# Designing a minibinder against a polyketide cyclase

The target is a polyketide cyclase from Pseudomonadota.

Target sequence: MEHVRHISVFIARASDDVYEFAADPRNLPLWAAGLARSEVRQQGGAWIADAPFGQVTIRFAARNALGVLDHEVELASGLTVHNPMRVMPYGEGSEFVFSLFRQPGMTDEQFEADALAVEADLQRLKSLLGTATG

Starting binder: MSERKKELLEKAKKLQIEVGGTDAWIEYLQFVEIVEAEDDEEVEKAYEILKKAAKEFKEERKRQ

Predicted structure:
């Protein structure tokens, strides 16, 4: 049973630029359809999005110079899903990695569905931030 | 657990598989919490909400 899949994409853009874009939770609806489909807004020092069964809270790792974009999504119940995410310089561009960890109770089919959605989201990010030809 | 709840859990799992991603996984987990806490009538209502959300995800994916 696969416990983790590192899903990555090369983005033809300097890693600092990719970091600044991806570190802003308000940009999530622009590329991460599998994470946020509605406005992500700041409320009382937290980032919030509406979900069908109530609001969720989104928290990113503190701003840093290491390309760490780890974030978590917390349900009203207190249950939390953790998404390790990194951006690294590579040549004149960037490698962007999402580490998809199997969650408790997730079947192989559910895990594969999440992996495909992450792949699609990363391709959207690449398209948004790459060159006009990309 | 009631037979209806078992059926709706299996359907919810299939919806999550059709959509994928953190949002769909979170919505599935929230549905599981509802199944554990509520009666069949409330679970039916929640399942209809989940179905609508899955349809909206698929429609947005096509536009992107």

All structures and binding effects here are model predictions, so experiments might show something different.

## The central helix and its neighbors

Problem: Round 1 makes the mutation Q30M in helix 2, the binder's central helix. What does trading an amide for a hydrophobic side chain do?

Solution: Predicted affinity decreases sharply. The binder's Gln30 rests against target Phe53 and Leu75, which look like good company for methionine, yet the variant has no reliable bound position. The polar amide may be needed here. The starting binder remains the best design so far.

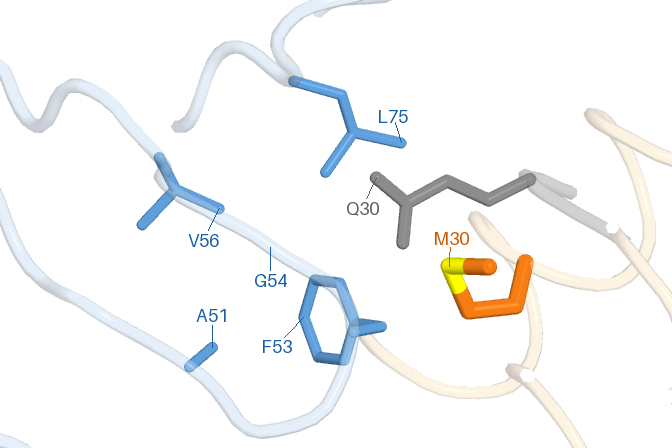
Q30M near target Phe53, Gly54 and Leu75, with the old side chain in gray, the new one in orange and target residues in blue. Only one of the repeated predictions is pictured each time, with dashes for its possible hydrogen bonds; the text follows the consensus of the predictions, so the two can differ.

Problem: What happens when K13E and Q16S in helix 1 join D23K in helix 2?

Solution: Predicted affinity is about unchanged, and the mutations are dropped. Binder Glu13 gains a hydrogen bond to target Thr107 but sits near the like-charged Glu109. The short Ser16 loses glutamine's hydrogen bonds to target Gln110 and Asp114. Lys23 keeps a backbone bond to target Gly34 while bringing positive charge close to Arg37. Gains and losses may cancel.

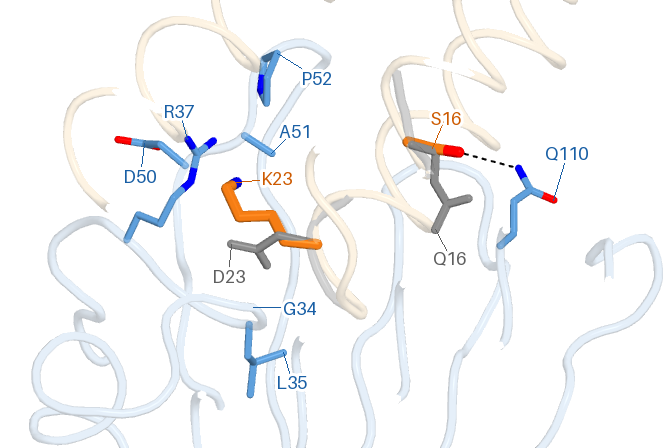
D23K and Q16S, with target Gly34, Leu35, Arg37 and Gln110.

Problem: How does G20M, in the loop between binder helices 1 and 2, fare?

Solution: It comes out far behind in the prediction. Gly20 only grazes target Ala113, Asp114 and Ala117, and with methionine the binder cannot be placed with confidence. The turn probably depends on glycine's small size or backbone freedom.

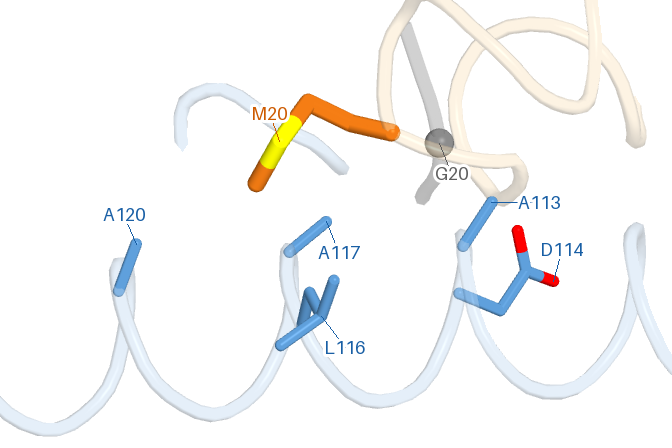
G20M laid onto the earlier design's pose, beside target Ala113, Asp114 and Ala117.

## Around target Phe53 and Gln110

Problem: Round 4 combines K13L in helix 1 with A46I and L50H in helix 3. What follows?

Solution: The predicted effect is strongly negative, and no dependable complex emerges. Beforehand, binder Lys13 leans on target Gln110, while Ala46 and Leu50 both meet target Phe53. Extra bulk and a polar ring could disturb the fit around that phenylalanine, though this round cannot single out a cause.

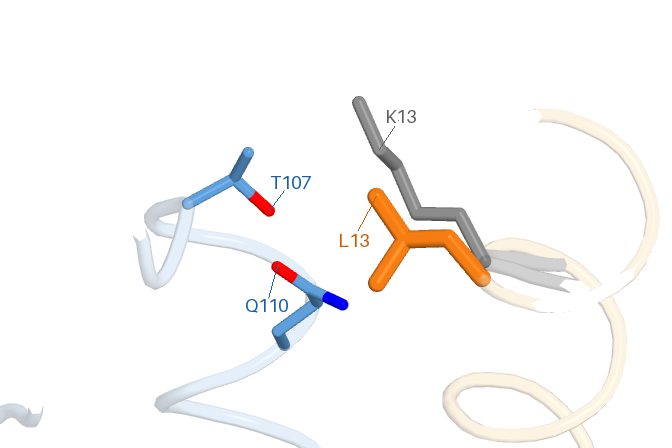
K13L overlaid on the earlier pose, with target Thr107 and Gln110.

Problem: What does removing an aromatic ring from helix 2 with F31A do?

Solution: The variant is expected to be a much weaker binder. Binder Phe31 only brushes target Phe53, so direct contact hardly explains why the binding position becomes uncertain. The ring may support the binder's own helical bundle.

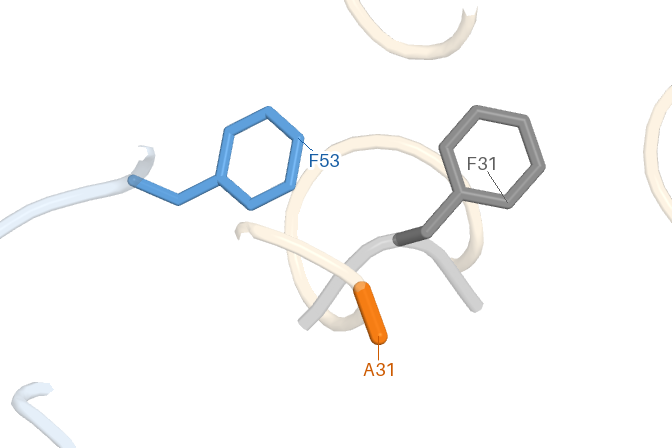
F31A placed on the earlier pose, next to target Phe53.

Problem: And how does F31H, which puts a different ring there, compare with the best design so far?

Solution: It too falls far behind in the prediction, again without a trustworthy pose. Histidine is smaller and more polar than phenylalanine, which suggests that a ring alone is not enough.

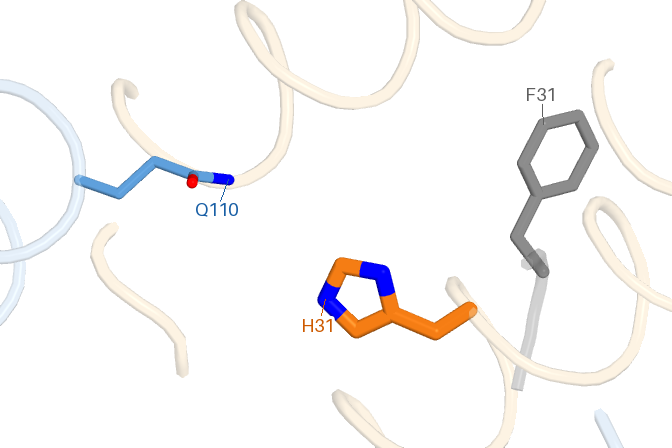
F31H superimposed on the earlier pose, with target Gln110.

Problem: What is the effect of Q16Y in helix 1?

Solution: Predicted affinity decreases. Binder Gln16 hydrogen-bonds to target Gln110 and Asp114, whereas tyrosine touches both but bonds only to Asp114. Binder Lys13 also loses its contact with Gln110. The large ring seems a poorer match for this polar patch.

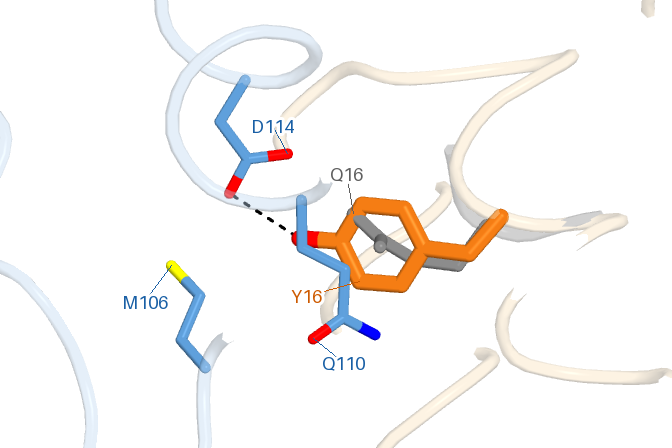
Q16Y among target Met106, Gln110 and Asp114.

Problem: A53V enlarges a small side chain in helix 3. Which way does the prediction move?

Solution: It stays about level, so alanine is retained. Either residue lies against target Pro52. Binder Gln30 gains a hydrogen bond to the backbone of target Gly54, while binder Ile49 loses touch with Pro52, perhaps an even trade.

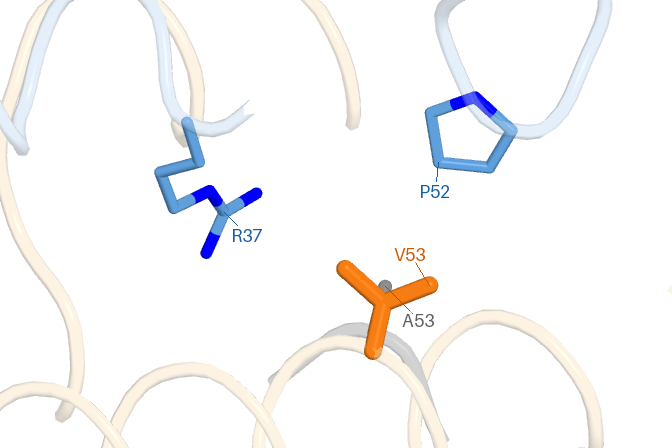
A53V with target Arg37 and Pro52.

Problem: What comes of Y28G and F31L in helix 2, together with A53T in helix 3?

Solution: Predicted affinity decreases steeply, and the binder finds no convincing placement. Its Tyr28 and Phe31 originally only skim target Gln110 and Phe53, respectively, while its Ala53 meets target Pro52. Removing two aromatic rings and putting glycine in a helix may undermine the fold, but the individual effects are not separated.

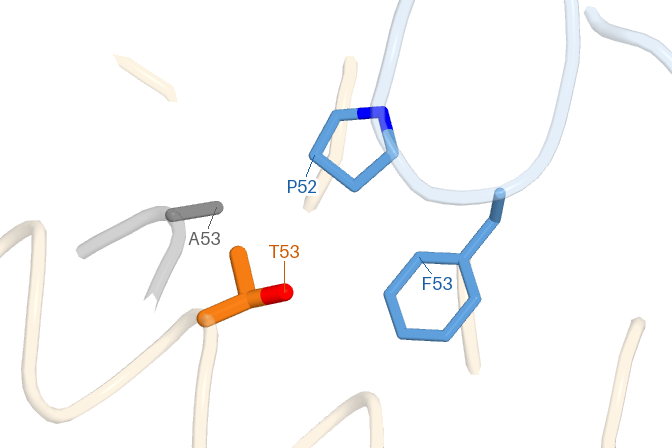
A53T beside target Pro52 and Phe53.

## The target's Gly34 and Pro52 loops

Problem: Round 10 tries D23S near the start of helix 2. How does it turn out?

Solution: It comes out ahead in the prediction and becomes the best design so far. Binder Asp23 lies against target Gly34 and Leu35, with a backbone-to-backbone hydrogen bond to Gly34. Serine keeps that bond and adds hydrogen bonds to the backbone of both residues. A small, neutral hydroxyl probably suits this exposed main chain better than a carboxylate does.

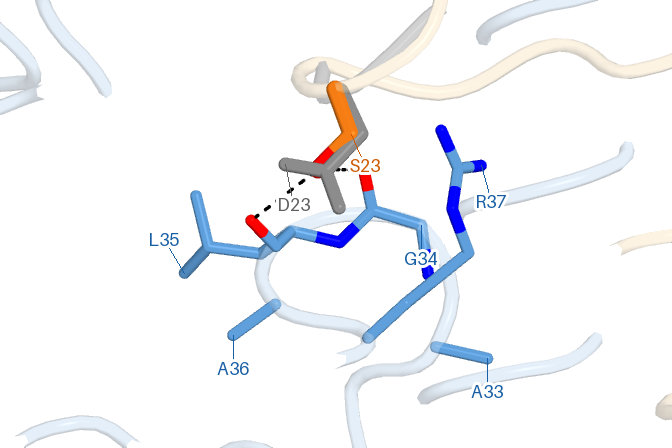
D23S along the target stretch from Ala33 to Arg37.

Problem: With Ser23 in place, what do K13R, E27L and F57M, one in each helix, do together?

Solution: The predicted effect is positive, and all three are carried forward. Binder Arg13 reaches target Thr107 as well as Gln110. Leu27 gives up glutamate's salt bridge to target Arg37 but covers Phe53 in addition to Pro52. Met57 loses phenylalanine's contacts with target Ala33 and Arg37.

Nearby, binder Thr22 exchanges target Gly34, Leu35 and Asn83 for Phe98, Ile26 gains target Val81, and Gln30 bonds to the backbone of target Gly54. Better seating of helix 2 may explain the gain, though no single mutation can be credited.

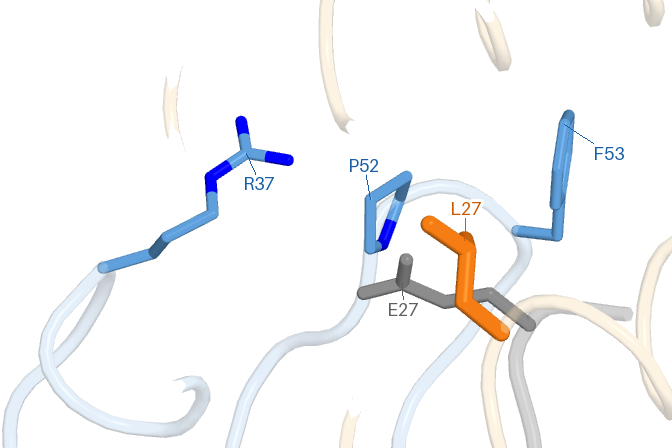
E27L with target Arg37, Pro52 and Phe53.

## The target's Gln110 helix and the Pro52 patch

Problem: What results from I17L in helix 1, G20M in the following loop and E60K in helix 3?

Solution: This design is expected to be a far weaker binder. Leu17 loses isoleucine's contact with target Ala113, which Met20 now touches. Binder Gly21 loses its backbone hydrogen bond to target Asp114, and Gln30 its bond to target Gly54. Position 60 has no lasting target contact with either side chain. G20M is a plausible culprit, given its result alone in round 3.

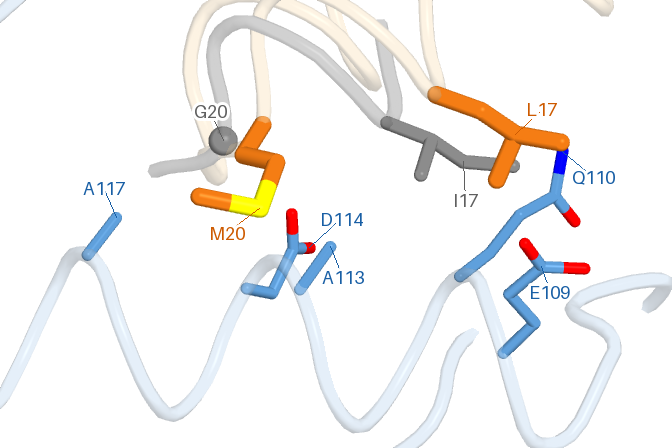
I17L and G20M, with target Glu109, Gln110, Ala113 and Asp114.

Problem: What does R13L in helix 1 do on its own?

Solution: It comes out behind in the prediction, so arginine stays. Leucine still meets target Gln110 but no longer reaches Thr107. A long side chain with a polar tip seems to suit this site, and the tolerated glutamate in round 2 suggests that positive charge may not be essential.

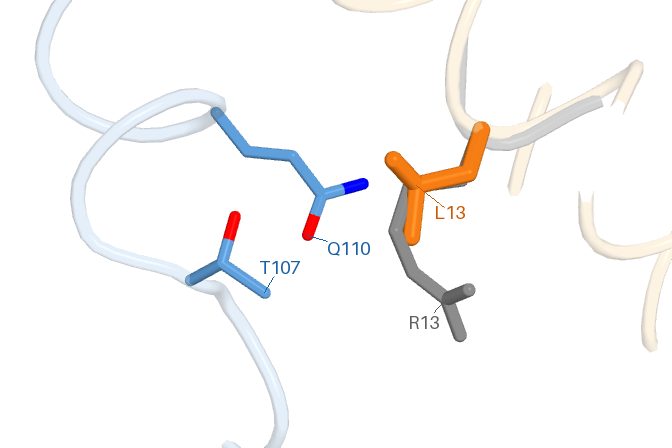
R13L near target Thr107 and Gln110.

Problem: How does the design respond to L27F in helix 2?

Solution: Predicted affinity holds roughly steady, and leucine is kept. The ring retains target Pro52 and picks up Leu35 and Ala51, but gives up Phe53. Added bulk appears to shift the packing without improving it.

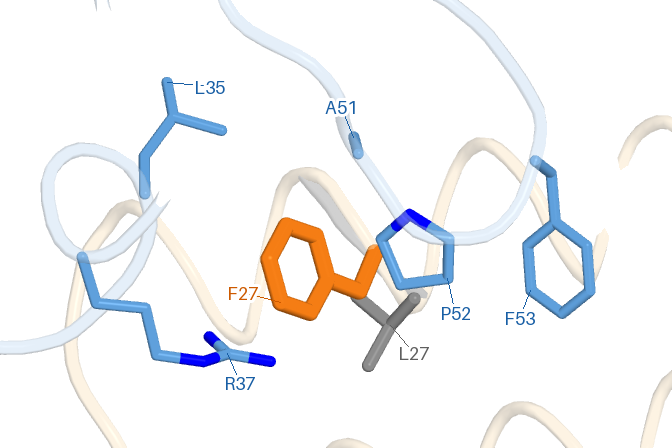
L27F among target Leu35, Ala51, Pro52 and Phe53.

Problem: Round 15 brings Q16H to helix 1. What is the outcome?

Solution: Predicted affinity increases, and His16 joins the best design so far. Like glutamine, and unlike tyrosine, it hydrogen-bonds to both target Gln110 and Asp114. Far away, binder Gln64 switches its hydrogen bond from the backbone of target Pro29 to Arg124. The unchanged local contacts do not explain the gain, although a compact ring might hold its bonding groups more rigidly.

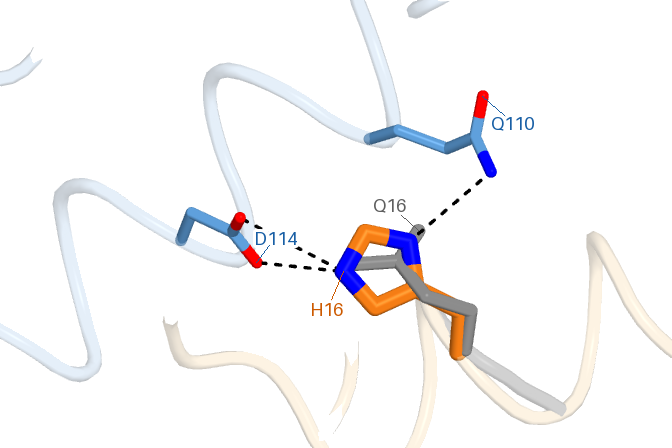
Q16H with target Gln110 and Asp114.

## Target Arg124 and the loops along the interface

Problem: What does Q64R, at the binder's C-terminus, change?

Solution: The predicted effect is about neutral, and glutamine remains. Arginine trades the hydrogen bond with target Arg124 for one with the backbone of Pro29, and places its positive charge near Arg124. A mobile chain end may accommodate either arrangement.

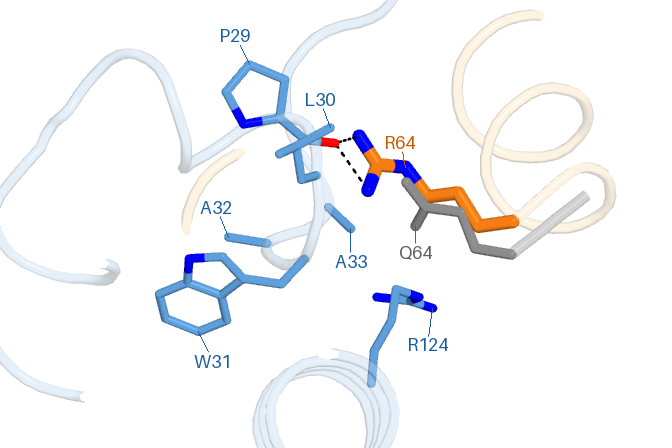
Q64R near target Pro29, Ala33 and Arg124.

Problem: What if helix 2 takes a polar side chain through L27Q?

Solution: The prediction is essentially a tie, so leucine stays again. Gln27 keeps target Pro52 but loses Phe53, while binder Glu60 gains hydrogen bonds to the backbone of target Gly34 and Ala36. Position 27 appears to accept quite different uncharged side chains.

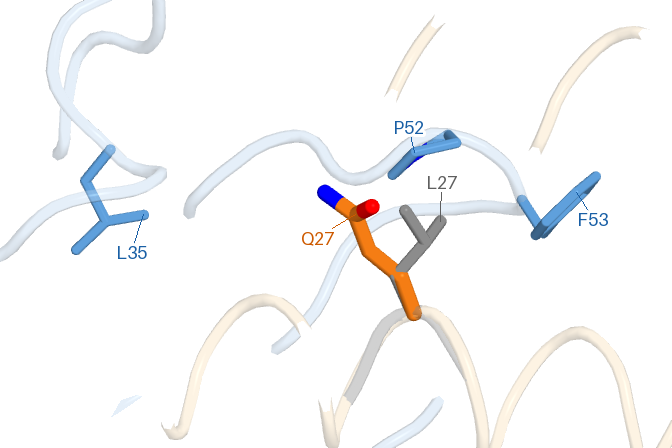
L27Q beside target Leu35, Pro52 and Phe53.

Problem: How does H16Q in helix 1 combine with L50Y and R61Y in helix 3?

Solution: Predicted affinity decreases greatly, and the mutations are discarded. Binder Tyr61 removes a like-charge pairing with target Arg124 and adds contacts with Gly34 and Ala117, while Gln16 keeps histidine's partners. Tyr50 still touches target Phe53, but binder Phe31 no longer does. Undoing round 15 probably costs something, and tyrosine may crowd the cluster around Phe53, though the loss cannot be assigned to one mutation.

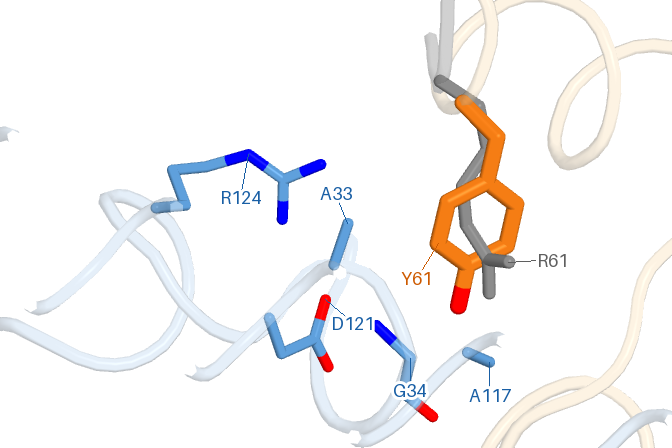
R61Y with target Ala33, Gly34, Ala117 and Arg124.

## The whole interface

The best design overall comes from round 15 and carries K13R, Q16H, D23S, E27L and F57M. It is expected to be a much stronger binder than the starting design, and its interface is predicted with confidence.

Final sequence: MSERKKELLEKARKLHIEVGGTSAWILYLQFVEIVEAEDDEEVEKAYEILKKAAKEMKEERKRQ

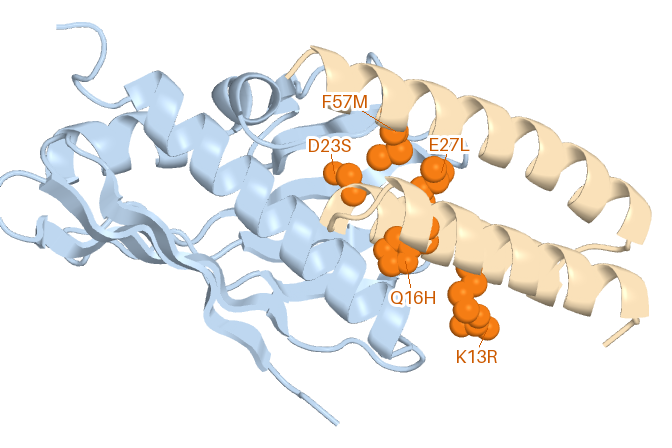
The final complex, with the target in pale blue, the binder in pale orange and side chains that differ from the start as orange spheres.

The predictions favor a largely hydrophobic cradle for target Pro52 and Phe53, built from binder Leu27, Gln30, Phe31, Ile34, Ala46, Ile49, Leu50 and Ala53. Beside it, binder Ile26 covers target Val73, Leu75 and Val81. Glutamine at 30 and phenylalanine at 31 are preferred to every replacement tried, whereas position 27 accepts leucine, phenylalanine or glutamine, and position 53 alanine or valine.

Around that center, the predictions favor polar binder residues: a long one such as arginine at 13 against target Gln110, histidine at 16 to bond with Gln110 and Asp114, and serine at 23 for the backbone of the target's Gly34 loop. They also favor keeping binder Gly20, next to the backbone bond from Gly21 to target Asp114. They argue against methionine at binder positions 20 or 30, leucine at 13, tyrosine at 16 and smaller residues at 31. Polar rings at 50 also look unfavorable, though that evidence comes only from combined mutations.